User: The target is a MIP18 family-like domain-containing protein from Thermococci, possibly just one domain of it. Where does this nanobody sit on it?

Target: MGRREILELLKSVKNPFTDMDIVSEGLVTKVEVDEVENKVRIYVAFARHTPPHPFVMAVNWPLQAKIVRDMVKVLEDKVGYLEILDDTTLQRYYPLNDEE

Starting nanobody: QLQLVESGGGLVQAGGSLRLSCTASGSTAAMGWFRQGPGKEREFVAVIIISDDLTYYVDSVKGRFTISRDNAKNTLYLQMNSLKSEDTAVYYCAAITRSNLEPDYWGKGTRVTVSS

Modelled complex:
Amino acid sequence: MGRREILELLKSVKNPFTDMDIVSEGLVTKVEVDEVENKVRIYVAFARHTPPHPFVMAVNWPLQAKIVRDMVKVLEDKVGYLEILDDTTLQRYYPLNDEE
Amino acid sequence: QLQLVESGGGLVQAGGSLRLSCTASGSTAAMGWFRQGPGKEREFVAVIIISDDLTYYVDSVKGRFTISRDNAKNTLYLQMNSLKSEDTAVYYCAAITRSNLEPDYWGKGTRVTVSS
Repeated sequence: MGRREILELLKSVKNPFTDMDIVSEGLVTKVEVDEVENKVRIYVAFARHTPPHPFVMAVNWPLQAKIVRDMVKVLEDKVGYLEILDDTTLQRYYPLNDEE
Repeated sequence: QLQLVESGGGLVQAGGSLRLSCTASGSTAAMGWFRQGPGKEREFVAVIIISDDLTYYVDSVKGRFTISRDNAKNTLYLQMNSLKSEDTAVYYCAAITRSNLEPDYWGKGTRVTVSS
């Protein structure tokens, strides 16, 4: 599965806060694909769009968790390995641990 | 500048119910509640994201508290049922505007005291 196909699937994932899809909104900033191993790594602009105000942080946390779950939902049956990382801090949002 | 005015705090017996209200002076993209108990740090309680009605609660209030909003009145509610002494706190309304990612806004707080 190529980069274009992955981006097309991700357009079905919306940011509930803005009601825009995450690709058009610019939240997905990089997609790395290994077509031979069917491995995909996706970079998202979460940290640099979360200013350090307490309620802004509290809103963004569940929002970002929902977006990650929706991204996994549309991709999990189509790729052999999926990783979702922050594009600035490189924090891993998915997978979180071996038990999940 | 967005203004948030809370009401509905008071003294209530354990097991009782109370409804907090927060009226916003303008449009909001998300609203919610924090609380600060005696000698504790301020903690998240509940949030509602207006565009999708997405809600989240801290585990300690899940099933007992309900966050809701009256769109016509631009008013946020927190229905608090089965109140416990550990729910005693100053409850703060918080919001962010439609432009999101701007500074958050806070009310002055309303005190809730749960007696045994």

Expert: It covers a largely hydrophobic helical surface, including target Phe55, Val56, Ala58, Val59 and Pro62, and nearby loops carrying target Pro16, Phe17 and His53. Numbering is sequential along each chain, not an antibody scheme. Nothing here is measured: both structures and outcomes are computed predictions.

User: Call the best design so far the template. What do Val47Leu, Asp52Ala and Asp104Glu do in the first round?

Expert: Together they rank higher and become the template. Binder Val47 meets only target Phe55, whereas the longer leucine also reaches target Ala58 and Val59. Binder Glu104 keeps aspartate's hydrogen bond to the target Phe55 backbone and adds one to that of Val56. Binder Ala52 stays against target Pro16, without placing a charge beside that nonpolar ring. Any of these could contribute.

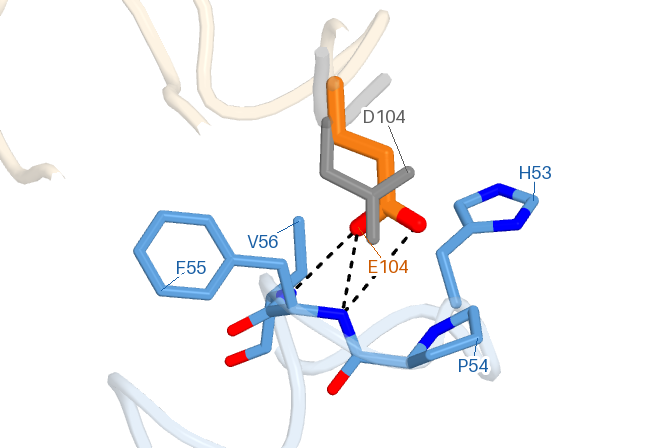
Asp104Glu beside target His53, Phe55 and Val56, with the old side chain gray, the new one orange and target residues blue. Dashes in these pictures mark polar contacts in a single prediction; the discussion ignores those that don't recur across predictions.

User: What about Leu54Ile, Ala94Ser and Leu101Tyr?

Expert: The set is predicted to be neutral, so the template stays. Binder residues 54 and 94 keep their respective partners, target Pro16 and Phe55. Binder residue 101 trades target Phe17 and Val56 for Pro51, and binder Tyr56 picks up target Trp61. Gains and losses may cancel.

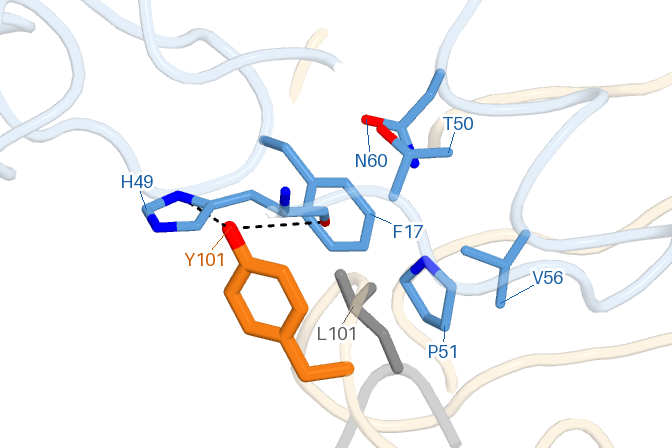
Leu101Tyr with target Phe17, Pro51 and Val56.

User: How does Ala52Met fare alone?

Expert: Computed binding goes down. Methionine retains target Pro16 and extends to Lys66, but binder Ile49 loses target Leu63, binder Leu54 loses target Pro16, and binder Ser51 gives up a hydrogen bond to the target Phe17 backbone. Despite new contacts elsewhere, the longer side chain seems to unsettle its neighbors.

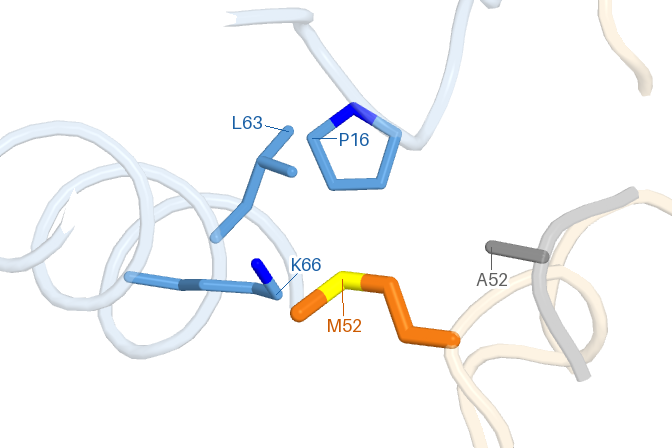
Ala52Met with target Pro16, Leu63 and Lys66.

User: And Ala95Leu, Leu101Met and Glu102Gln?

Expert: They rank far lower, with no reliable placement of the nanobody. In the template, binder Ala95 only grazes target Phe55, binder Leu101 lies against target Phe17 and Val56, and binder Glu102 hydrogen-bonds to target His53. Added bulk or lost charge might matter, but the causes cannot be separated.

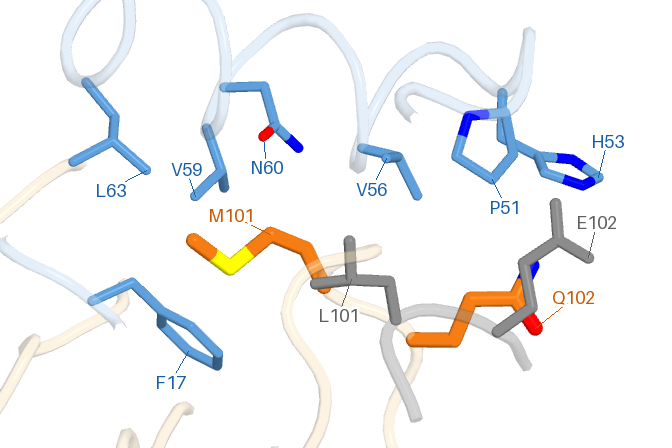
Leu101Met and Glu102Gln with target Phe17, His53 and Val56.

User: What happens with Ala30Tyr?

Expert: It is predicted to destabilize the complex severely. Binder Ala30 rests its methyl group on target Phe55, and with tyrosine no dependable arrangement emerges. There is probably too little room here for an aromatic ring.

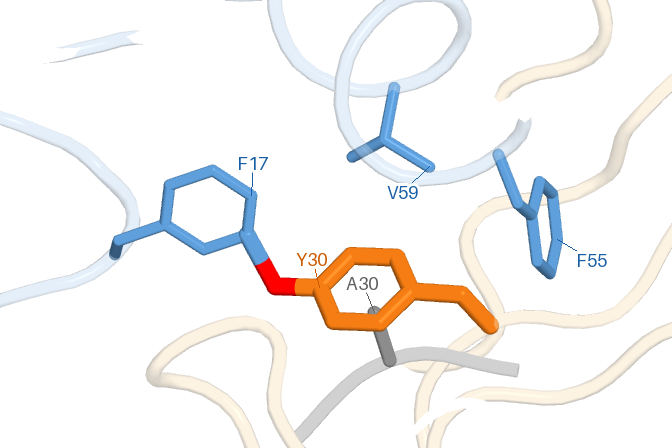
Ala30Tyr with target Phe17, Phe55 and Val59.

User: What comes of Ala52Asp with Glu104Asp?

Expert: Computed binding falls sharply, and the docking becomes uncertain. These reversions put a charge back where alanine meets target Pro16 and shorten the side chain that reaches the target Phe55 and Val56 backbone. Binder Leu47 remains, so it apparently cannot sustain the earlier gain alone.

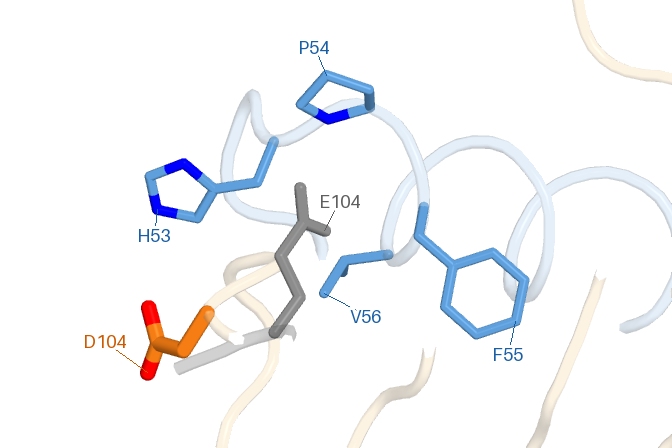
Glu104Asp, laid onto the earlier design's pose, with target His53, Phe55 and Val56.

User: How about Leu47Trp and Glu104Val?

Expert: The pair is predicted to be strongly deleterious and yields no trustworthy pose. Tryptophan may crowd the space leucine fills against target Phe55, Ala58 and Val59, while valine's side chain cannot make glutamate's hydrogen bonds to the target backbone. Either or both could be responsible.

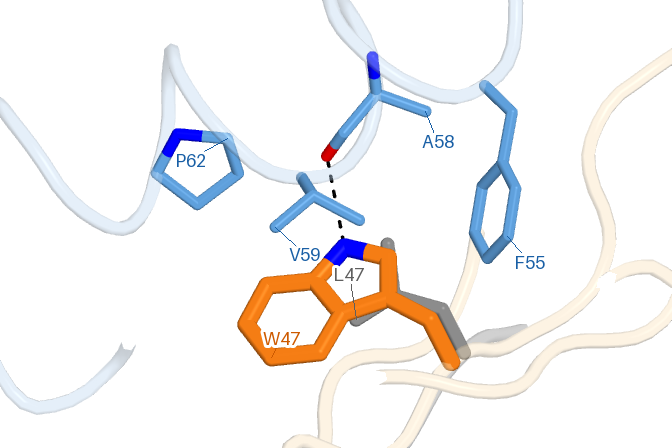
Leu47Trp with target Phe55, Ala58, Val59 and Pro62.

User: What does a round with Ser51Arg and Thr97Pro give?

Expert: Computed binding goes up, and both mutations enter the template. Binder residue 51 exchanges its hydrogen bond to the target Phe17 backbone for contact with target Asp19, whose charge suits arginine. Binder residue 97 has no steady target partner before or after, though proline may stiffen its loop. Nearby, binder Ile96 gains target Val56 and Val59, and binder Pro103 gains target His53, while binder Leu101 leaves target Phe17. Neither mutation can take sole credit.

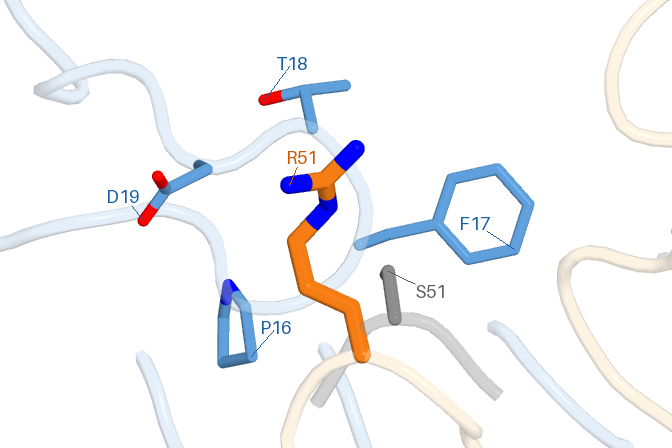
Ser51Arg with target Pro16, Phe17, Thr18 and Asp19.

User: And Thr55Ile?

Expert: The ranking is essentially unchanged, and the template keeps threonine. Neither side chain consistently touches the target, which may be why exchanging a polar group for a nonpolar one matters little.

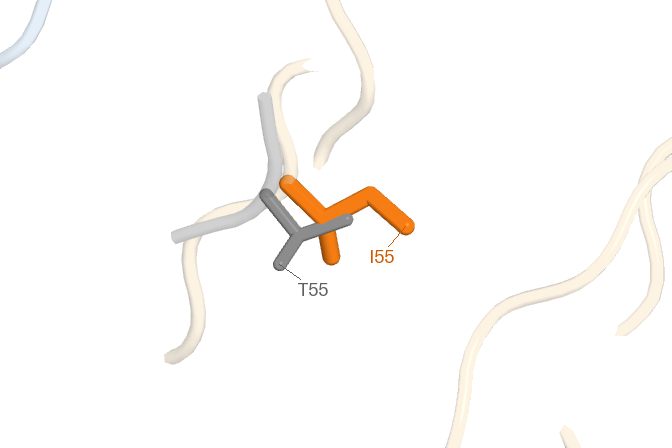
Thr55Ile, with no target residue close enough to draw.

User: What is the effect of Leu47Tyr and Tyr56Leu?

Expert: This variant ranks much lower. Binder Tyr47 keeps target Phe55 and Val59 but loses Ala58, and binder Pro103 parts from target His53. Binder Leu56 still meets target Pro62, though without an aromatic face to lay against the proline ring. Poorer fit is plausible, but these modest contact changes do not fully explain so large a drop.

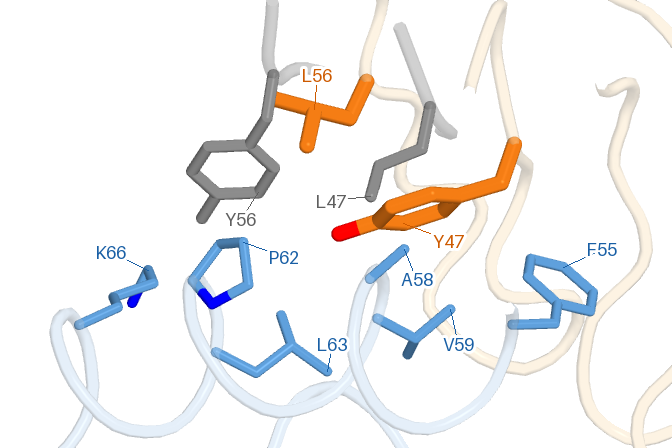
Leu47Tyr and Tyr56Leu with target Phe55, Ala58, Val59 and Pro62.

User: How does Asp53Gly do?

Expert: It is predicted to be neutral and is not carried forward. Binder residue 53 makes no lasting contact with the target in either form, so its carboxylate appears dispensable.

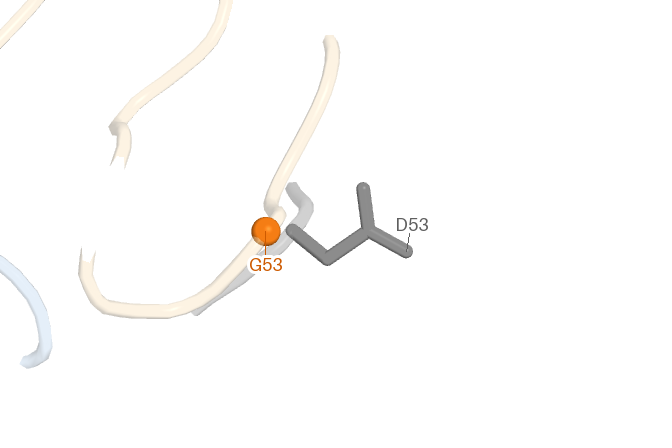
Asp53Gly, with no target residue near enough to show.

User: What about Leu47Trp, Arg51Gly and Ala95Val?

Expert: They are predicted to destabilize the complex. Binder Trp47 keeps target Phe55 and Val59, reaches Leu63 and hydrogen-bonds to the target Ala58 backbone, so the ring can be accommodated. However, binder Gly51 loses target Asp19, binder Ile49 loses target Val59, and binder Ala52 loses target Pro16. Binder residue 95 still just brushes target Phe55. The losses may outweigh the additions.

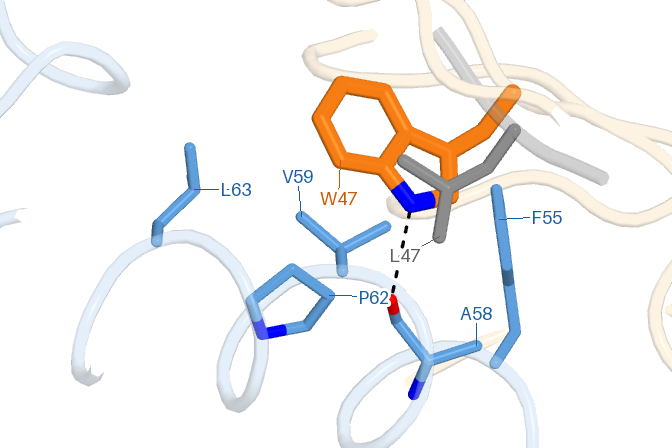
Leu47Trp with target Phe55, Ala58, Val59 and Leu63.

User: And Met31Tyr, Ala52Ile and Ala94Val?

Expert: The combination ranks lower. Binder residue 31 still skims target Phe55, and binder residue 94 still sits against it. Binder Ile52 adds target Lys66 to Pro16, as methionine does, and binder Arg51 and Asn100 gain hydrogen bonds. The contacts do not explain the decline, although it fits the idea that bulk at binder position 52 is unhelpful.

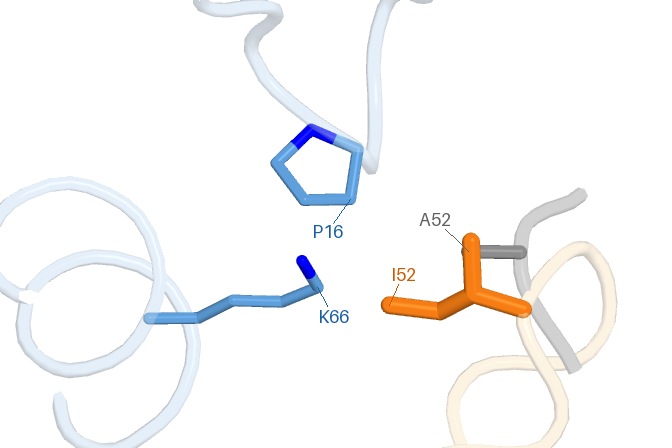
Ala52Ile with target Pro16 and Lys66.

User: What follows from Leu47Val and Glu104Asp?

Expert: Computed binding goes down steeply. Binder Val47 holds target Phe55 but no longer reaches Ala58 or Val59. Binder Asp104 retains glutamate's backbone hydrogen bonds and its other partners. Lost hydrophobic packing is the visible explanation, but the shorter acid might also impose poorer geometry.

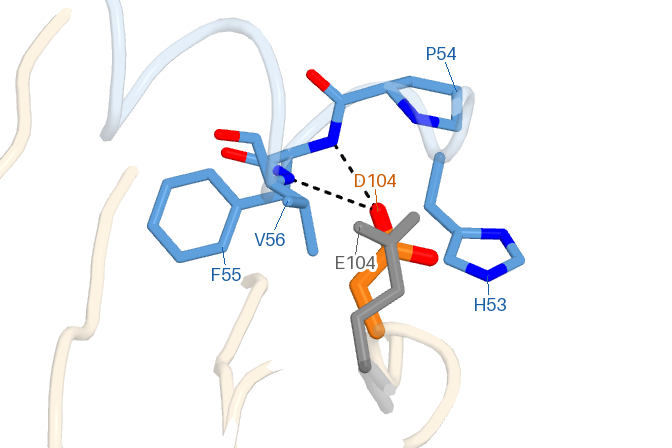
Glu104Asp with target His53, Pro54, Phe55 and Val56.

User: What does Pro103Tyr do?

Expert: It is predicted to stabilize the complex and joins the template. Proline rests on target His53, whereas tyrosine only grazes target Val56. The benefit therefore looks indirect: binder Leu101 regains target Phe17, and binder Glu102 now touches and hydrogen-bonds to target His49, although binder Arg51 leaves target Asp19. Releasing proline's backbone constraint may let the loop settle better.

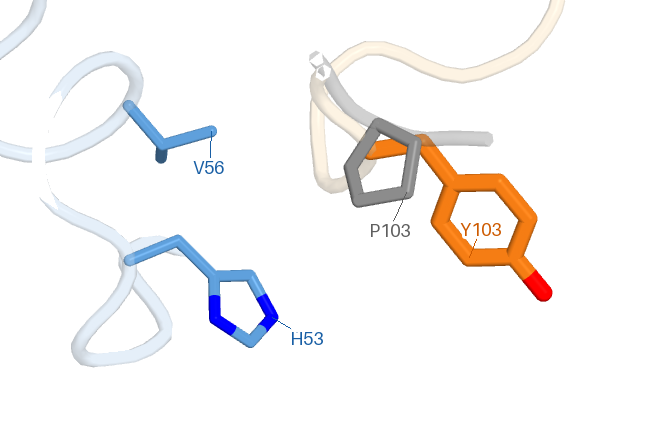
Pro103Tyr with target His53 and Val56.

User: How do Arg51Leu, Tyr56Gln and Tyr103Pro compare?

Expert: They rank far below the template. With proline back, binder Glu102 loses target His49, which supports the link between these loop positions. Binder Gln56 still meets target Pro62 but offers a polar amide in place of a ring, and binder Leu54 shifts from target Pro16 to Pro62. Binder residue 51 makes only glancing contact either way. The cost may be shared.

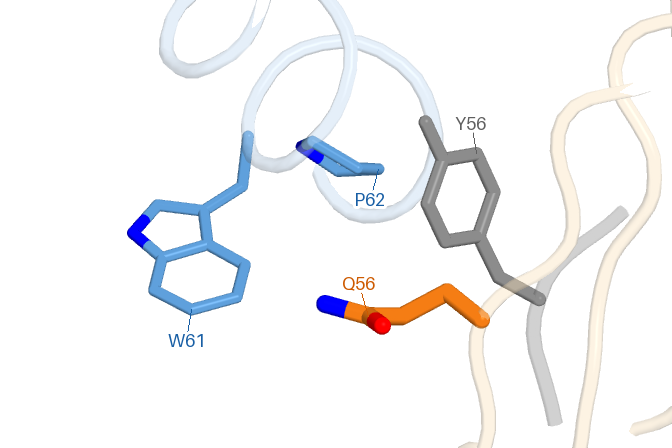
Tyr56Gln with target Trp61 and Pro62.

User: What about a round of Leu47Val, Glu102Asp and Glu104Asp?

Expert: The predicted effect is strongly deleterious. Each side chain becomes a carbon shorter. Binder Val47 again loses target Ala58 and Val59, and binder Asp102 keeps target Pro51 but loses His49. Binder Asp104 preserves the backbone hydrogen bonds. Insufficient reach is a reasonable inference, though no mutation is isolated.

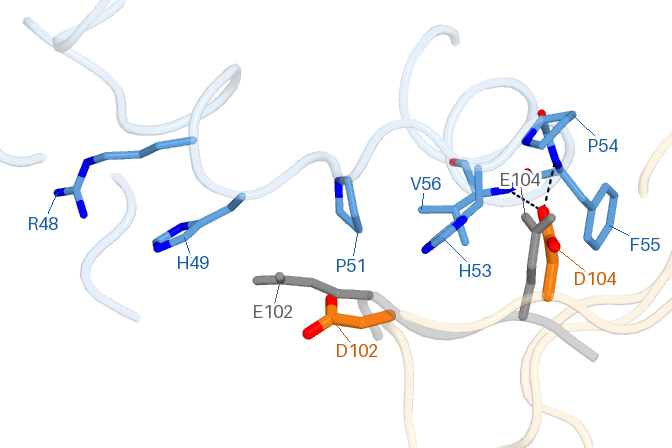
Glu104Asp and Glu102Asp with target His49, Pro51, His53, Phe55 and Val56.

User: Which design is best overall?

Expert: It is the template carrying Val47Leu, Ser51Arg, Asp52Ala, Thr97Pro, Pro103Tyr and Asp104Glu. It ranks far higher than the start, and its predicted interface is moderately confident.

Final nanobody: QLQLVESGGGLVQAGGSLRLSCTASGSTAAMGWFRQGPGKEREFVALIIIRADLTYYVDSVKGRFTISRDNAKNTLYLQMNSLKSEDTAVYYCAAIPRSNLEYEYWGKGTRVTVSS

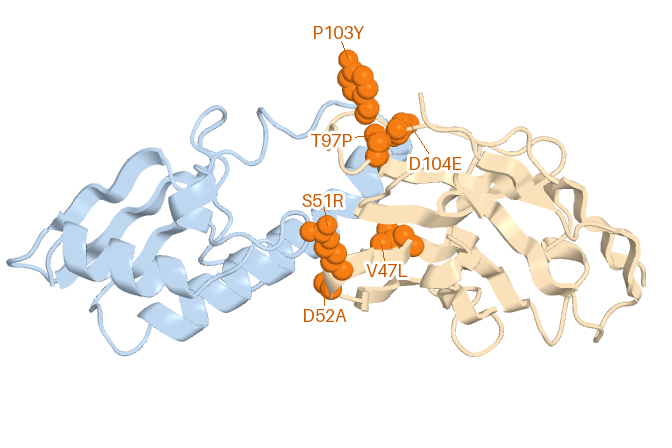
The whole final complex, with the target pale blue, the binder pale orange and side chains that differ from the start as orange spheres.

User: So what does this target want from a binder?

Expert: The predictions favor a closely fitted hydrophobic surface around target Phe17, Phe55 and Val59, supplied by binder Ala29, Ala30, Phe34, Leu47, Ile49, Ala94, Ile96 and Leu101. Leucine appears well sized at binder position 47, and tyrosine at 56 suits target Pro62. Their replacements all rank lower, though always alongside other mutations.

For polar contacts, they favor glutamate at binder position 104, reaching the target Phe55 and Val56 backbone, and at binder position 102, reaching target His49. That evidence also comes from combined mutations, whereas the advantage of tyrosine over proline at binder position 103 appears on its own. Binder positions 53 and 55 tolerate the substitutions tried.

The predictions argue against shortening or neutralizing those glutamates, and against bulky side chains at binder positions 30 and 52, where alanine ranks best among the residues tried.